The target was the copper chaperone CopZ: MQVFNVQGMSCGHCVKAITQALQAKDPAASVRIDLAAKEVGVESTLTVDQVIAAISEEGYDVKVA

The starting design was an antibody Fv, with heavy (HC) and light (LC) variable domains: VH: QVQLVQSGAEVKKPGSSVKVSCKASGGSISDFKISWVRQAPGQGLEWMGWIEPIIDITNYAQKFQGRVIITADESSNTAYMELNSLKSEDTAVYYCAKSNLLERIGDRYEPTSYLDIWGQGTMVTVSS VL: DIVLTQTPLSLPVSLGDQASISCRSSQSLLDAFGVDKLHWYLQKPGQSPKLLIYKASNRASGVPDRFSGSGSGTDFTLKISRVEAEDLGVYFCSQSLNPLSYTFGAGTKLELK

The two are predicted to dock like this:
């Protein structure tokens, strides 16, 4: 499992957008999002760079935790 | 309050196709993953595949790959399952069932994967 | 594919009995986040399946507390503390650990002696 810090997540719609962006690239991706901690946990075949790119394309600032 | 209502029973000949509809009410199919599950008479449950309509991604069980097509029409809030090249062993009740895309647990969100609402089922009989 | 083995396949009971149904998985159903992706469904005679227990031990909305789920990893149990007539039907376990290949157990028929 890879963990990322993601800024700008403030609501359930943001959570849905990030989850769907990752699942569009890997339908088997398992995603957990913690709004209070600003963390996204990802279990996927995607690389760290691919995950960062997918989340960044949705308009969020993302880095490895 | 979400309901899934399926199309009526069908009688088909071998080699033909069937398309079963699954209309949602009380919620949008764009918020769901829709699975299709069948049950032959007196038998257990067999998952056929799912669609995630919002991102238009499908996945099919290997057994049905090449014979099943699962689609969704967001404007009618309806999912469809088409099964081609029907055989007598395809005689079954076909169910649609949904899961939510996400569930909230405190401050956390995670995808769901259990089937919380099921349609009433559609009997498809394949006989000569 | 992940194989789920239910025992027994038929469970005759009297009303008021305690009942126990086992589901064993060919591999661990614990996901990367520590959640068991094992679910239980009840199909009453003539009805579609309905969600009973999700994620091994969580009762679905409206499910009485006489139903309990337990277990983790590969071995799971559904218990009914006192069987009522409305509990009769076929119980299926299901796994969603592999989101590309959901599978079900063969079912356990809970029926009157």
């Amino acid at each position: 499992m890879q963990v990322f810090n993601v800024q700008g997540m403030s609501c359930g719609h943001c959570v849905k957008a990030i989850t769907q962006a990752l699942q569009a690239k890997d339908p088997a991706a398992s995603v957990r999002i913690d709004l209070a901690a600003k963390e996204v946990g990802v279990e996927s075949t995607l690389t760290v760079d691919q995950v960062i790119a997918a989340i960044s394309e949705e308009g969020y600032d993302v880095k490895v935790a | 309050q979400v309901q899934l209502v399926q199309s009526g029973a069908e009688v088909k000949k071998p080699g033909s196709s069937v398309k079963v509809s699954c209309k949602a009410s009380g919620g949008s199919i764009s918020d769901f993953k829709i699975s299709w599950v069948r049950q032959a008479p007196g038998q257990g449950l067999e998952w056929m595949g799912w669609i995630e309509p919002i991102i238009d991604i499908t996945n099919y069980a290997q057994k049905f790959q090449g014979r099943v097509i699962i689609t969704a029409d967001e404007s009618s809030n309806t999912a469809y399952m088409e099964l081609n090249s029907l055989k007598s062993e395809d005689t079954a009740v076909y169910y649609c069932a949904k899961s939510n895309l996400l569930e909230r647990i405190g401050d956390r969100y995670e995808p769901t994967s259990y089937l919380d609402i099921w349609g009433q089922g559609t009997m498809v009989t394949v006989s000569s | 594919d992940i194989v789920l083995t239910q025992t027994p396949l038929s469970l005759p009971v009297s009303l008021g009995d305690q009942a126990s149904i086992s589901c064993r998985s060919s591999q661990s159903l614990l996901d990367a986040f520590g959640v068991d992706k094992l679910h239980w469904y009840l199909q009453k005679p003539g009805q579609s399946p309905k969600l009973l227990i999700y994620k091994a031990s969580n009762r679905a909305s409206g499910v009485p507390d006489r139903f309990s789920g337990s277990g983790s990893g590969t071995d799971f149990t559904l218990k009914i503390s006192r069987v009522e007539a409305e509990d009769l039907g076929v119980y299926f376990c299901s796994q969603s650990l592999n989101p590309l290949s959901y599978t079900f157990g063969a079912g356990t028929k809970l029926e009157l002696k």

The site spanned a helix (V15 to A24), a loop (P27 to A29), a strand (S30 to D34) with the residues just after it, and nearby M1 and G41 to E43. HC CDR1 and CDR2 met the helix, HC CDR3 ran along the strand, and the LC touched the loop and the area around R32. Antibody residues carry HC or LC and are numbered sequentially along each chain; unprefixed residues belong to CopZ. All structures were computed, and every effect on binding was a prediction drawn from those models, not a measurement.

The first mutant combined R to V at HC position 108 with L to T at LC position 97, and was expected to help. HC R108 had held its positive charge close to R32. Valine still packed against R32 and D34, presumably without that repulsion, although the HC E110 salt bridge to R32 and two other contacts dropped out. LC position 97 made no consistent contact either way, but its share could not be separated. This mutant became the parent sequence.

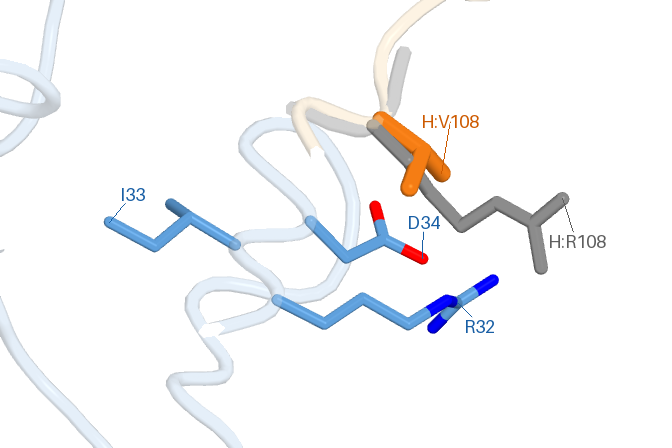
R to V at HC position 108 beside R32, I33 and D34, with the old side chain gray, the new one orange and target residues blue. Only one of the repeated predictions is pictured each time, with dashes for its possible hydrogen bonds; the text follows the consensus of the predictions, so the two can differ.

The next mutant carried L to F at HC position 101, Y to S at HC 109, A to I at LC 32 and F to S at LC 33. It was expected to hurt badly, and no reliable complex emerged. HC Y109 had rested on G12, V15 and L35, and LC F33 on M1, S30 to R32 and G41. Trading both rings for serine may have stripped too much buried surface, though no single mutation could be blamed.

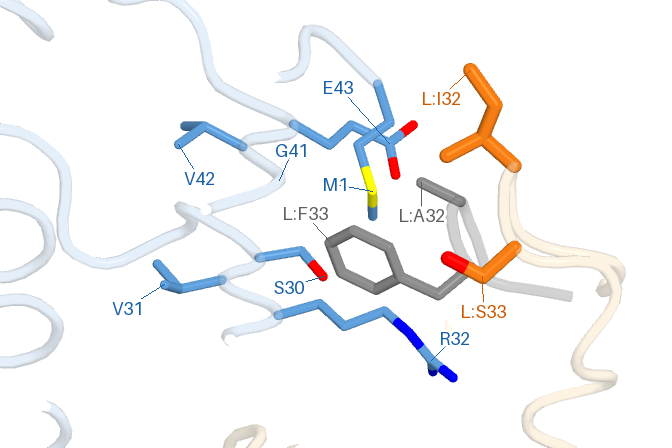
F to S at LC position 33 and A to I at LC 32, near M1, S30 to R32 and G41 to E43.

Y to L at HC position 109, on its own, was expected to hurt. Leucine kept the backbone hydrogen bond to I33 and the packing on V15 and L35, but did not reach G12, and HC L102 lost T19. Two polar contacts with R32 returned without making up the difference, which suggested that the larger ring filled this spot better.

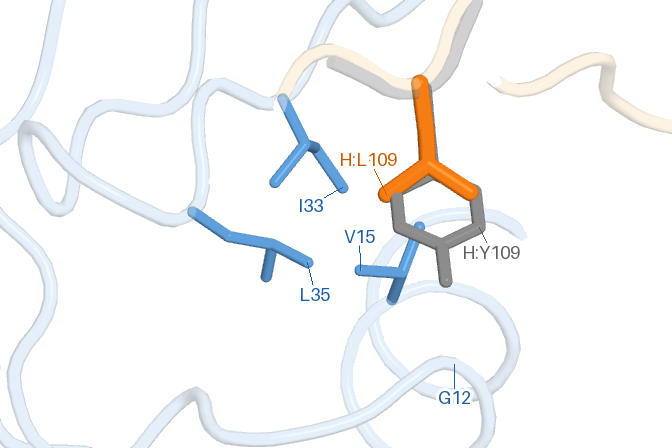
Y to L at HC position 109, with G12, V15, I33 and L35.

Combining I to N at HC position 54, D to I at HC 107, P to M at LC 99 and L to W at LC 100 was expected to hurt greatly. The original residues had touched Q20, L35 and A36, and the P27–A28 loop. The mutant could not be placed dependably on CopZ, so the cause stayed unresolved.

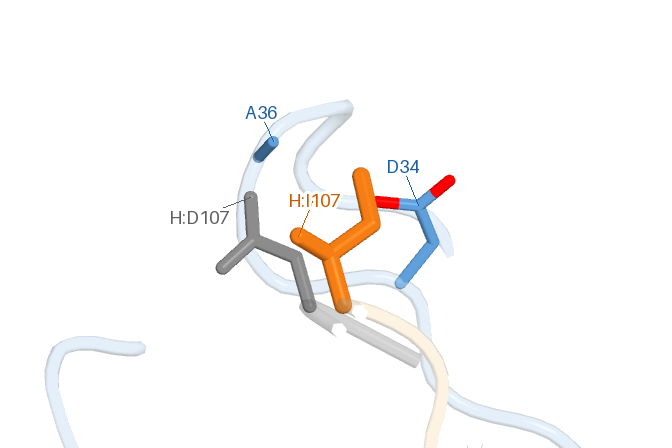
D to I at HC position 107, near D34 and A36.

Four HC mutations, E to M at position 52, I to V at 57, N to P at 100 and D to N at 107, were together expected to help. HC M52 packed on Q23, which glutamate had only grazed. HC V57 stayed on P27, and HC P100 made no lasting contact. HC N107 kept the backbone bond to L35 and the contact with A36, while shedding a negative charge near D34. Elsewhere, HC I55 gained A24, HC E110 recovered its salt bridge and HC Y109 lost G12. Better packing and less repulsion were both plausible, and all four passed into the parent sequence.

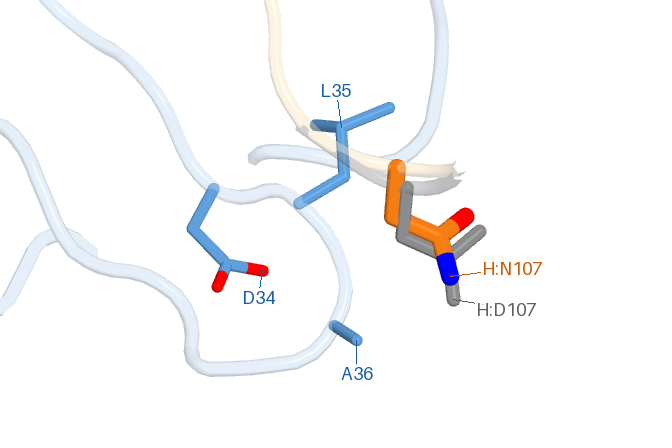
D to N at HC position 107, alongside D34, L35 and A36.

M to K at HC position 52 was expected to hurt severely. Lysine hydrogen bonded to Q23 where methionine had packed against it. Since glutamate had also engaged Q23 poorly, this position probably favored an uncharged side chain, with one hydrogen bond too little to pay for partly burying a charge.

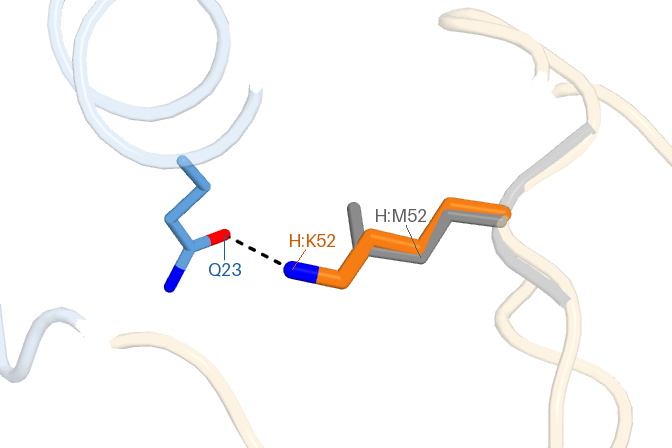
M to K at HC position 52, facing Q23.

With E to Y at HC position 110, the change was expected to hurt. Tyrosine packed on R32 and hydrogen bonded to it, but the salt bridge was gone. An opposite charge appeared to suit the arginine better than a neutral ring.

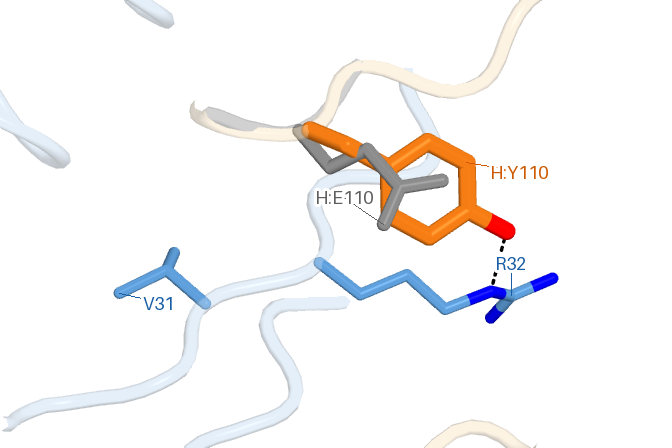
E to Y at HC position 110, with V31 and R32.

Pairing V to F at HC position 57 with F to L at LC position 33 was expected to hurt a great deal, and left the binding geometry uncertain. Phenylalanine may have crowded P27, where valine and isoleucine had both fitted, or leucine may have covered too little of the surface between M1 and G41.

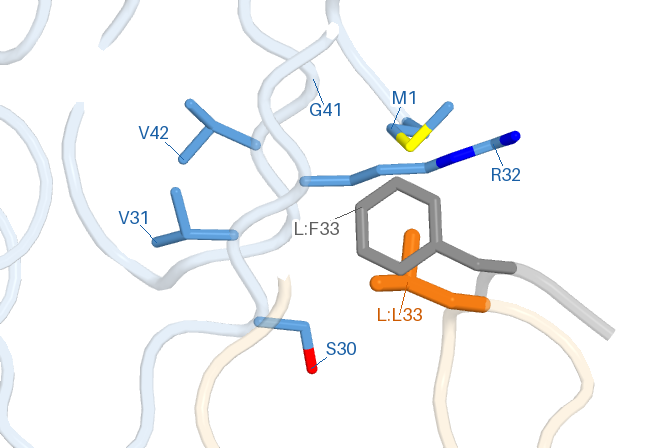
F to L at LC position 33, near M1, S30 to R32, G41 and V42.

P to A at LC position 99 was expected to make little difference. Alanine touched A28 just as proline had, so the ring seemed dispensable. The parent sequence kept its proline.

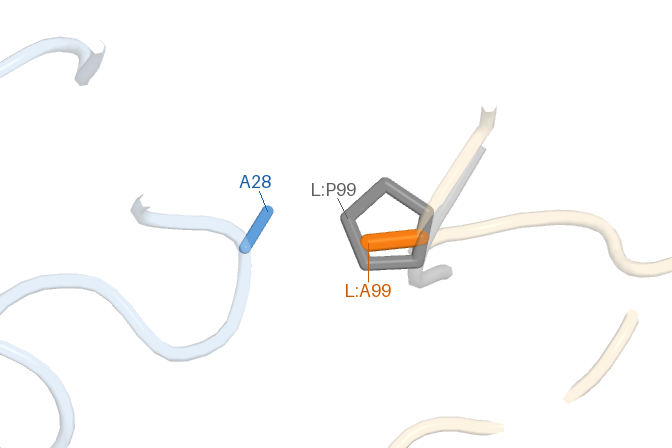
P to A at LC position 99, next to A28.

A mutant with D to H at HC position 31 and F to K at LC position 33 was expected to hurt heavily, and gave no trustworthy arrangement. It removed the acid that had paired with K16 and put a positive charge where a ring had lain against R32. Either could have been costly.

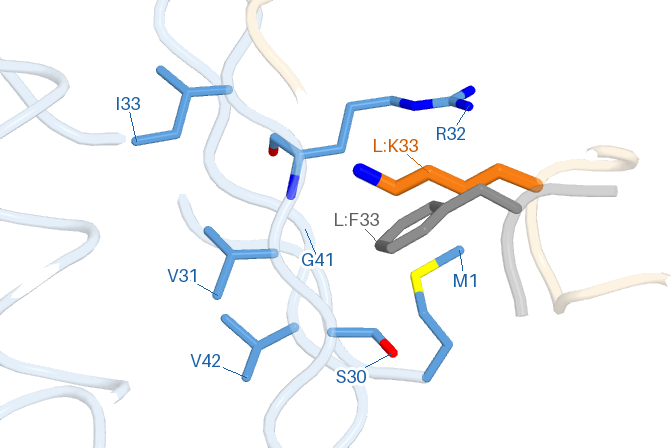
F to K at LC position 33, laid onto the earlier design's pose, with M1, S30 to I33, G41 and V42.

W to I at HC position 50, I to W at HC 55, P to F at HC 111 and L to W at LC 100 were jointly expected to hurt markedly. HC I50 no longer reached P27, HC W55 kept Q20 but lost Q23 and A24, and HC I54 came off Q20. HC F111 added Q23 and A29 to proline's contacts with T19 and V31, while LC W100 held the same loop contacts as leucine. The added bulk may have pushed HC CDR2 away from the helix.

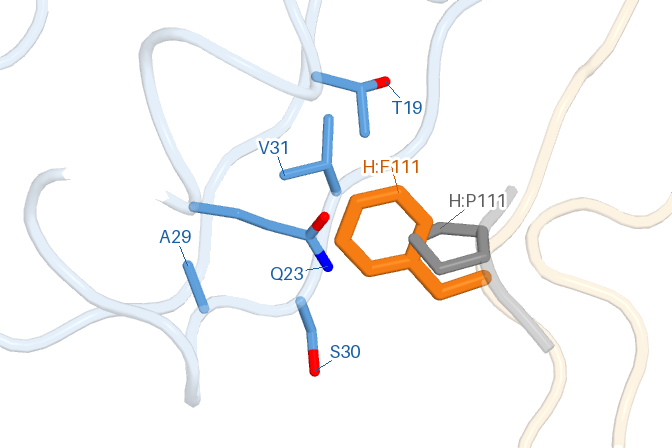
P to F at HC position 111, among T19, Q23 and A29 to V31.

P to V at HC position 111 alone was expected to help greatly. Proline's packing on T19 and V31 gave way to a backbone hydrogen bond with V31, while HC E110 gained packing on R32 and LC F33 reached V42. Proline has no amide hydrogen to donate, so valine probably let CDR3 extend its pairing with the target strand. Phenylalanine had not formed that bond, albeit among other mutations, hinting that a compact, β-branched side chain mattered too. Valine joined the parent sequence.

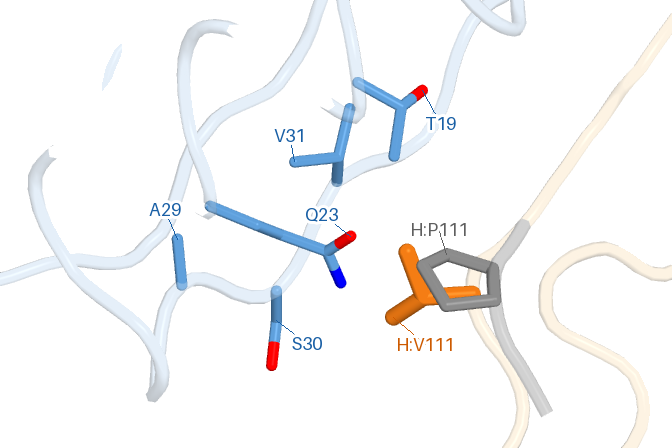
P to V at HC position 111, with T19, Q23 and A29 to V31.

Another mutant brought D to S at HC position 31, V to L at HC 108, A to Y at LC 32 and F to P at LC 33, and was expected to hurt badly. The K16 salt bridge disappeared, as did every steady contact at LC position 33, and HC L102 lost V15. HC L108 kept valine's partners, and LC Y32 stayed on M1 while exchanging E43 for R32. A new hydrogen bond from LC D31 to S30 evidently did not compensate.

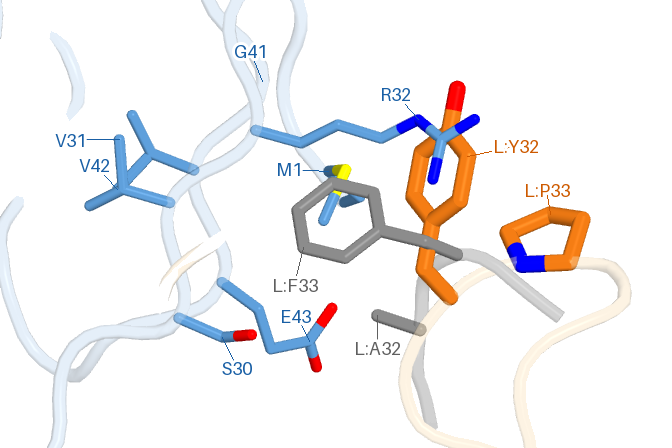
F to P at LC position 33 and A to Y at LC 32, near M1, S30 to R32 and G41 to E43.

F to E at LC position 33, by itself, was expected to hurt sharply. Glutamate formed a salt bridge with R32 and still touched M1, but gave up S30, V31, G41 and V42; HC M52 picked up P27. Broad nonpolar coverage seemed worth more here than a charge pair, consistent with the poor showing of every mutant that had replaced this ring.

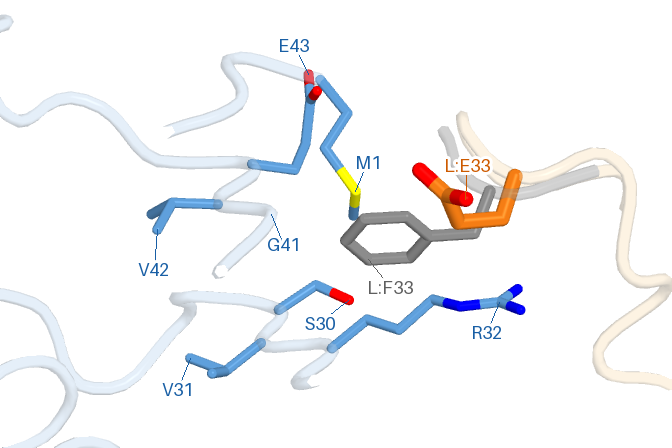
F to E at LC position 33, with M1, S30 to R32 and G41 to E43.

P to I at LC position 99 was expected to leave binding about the same. Isoleucine, like alanine and proline, touched only A28, so extra size found nothing further to grip. It was not retained.

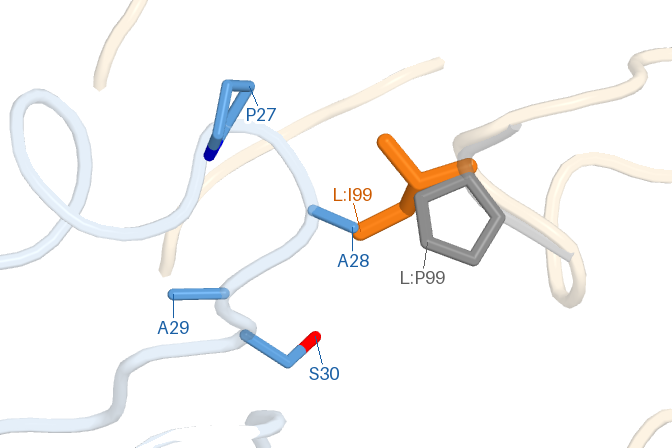
P to I at LC position 99, beside P27 to S30.

The best design carried HC M52, V57, P100, N107, V108 and V111, plus LC T97. It had a confidently modelled interface and was expected to bind far better than the start: VH: QVQLVQSGAEVKKPGSSVKVSCKASGGSISDFKISWVRQAPGQGLEWMGWIMPIIDVTNYAQKFQGRVIITADESSNTAYMELNSLKSEDTAVYYCAKSPLLERIGNVYEVTSYLDIWGQGTMVTVSS VL: DIVLTQTPLSLPVSLGDQASISCRSSQSLLDAFGVDKLHWYLQKPGQSPKLLIYKASNRASGVPDRFSGSGSGTDFTLKISRVEAEDLGVYFCSQSTNPLSYTFGAGTKLELK

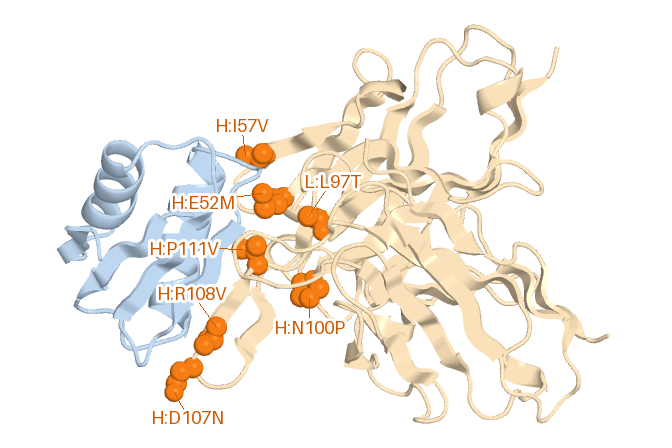
The whole final complex, with CopZ pale blue, the antibody pale orange and side chains that differ from the start as orange spheres.

Overall, the predictions favored an HC CDR3 that paired backbone to backbone with V31, I33 and L35, with valine rather than proline at HC 111. Single mutations also supported phenylalanine at LC 33 across the strand faces, tyrosine at HC 109 against V15 and L35, glutamate at HC 110 opposite R32, and methionine rather than lysine at HC 52 against Q23. Less directly, the models favored neutral residues at HC 107 and 108, an acid at HC 31 for K16, and nonpolar packing from HC W50, I54, I55 and V57 along Q20 to P27. LC 99 tolerated proline, alanine or isoleucine. The changes to avoid were giving up aromatic packing for a smaller or charged side chain and, more tentatively, placing positive charge near R32 or adding bulk at HC 55 and 57.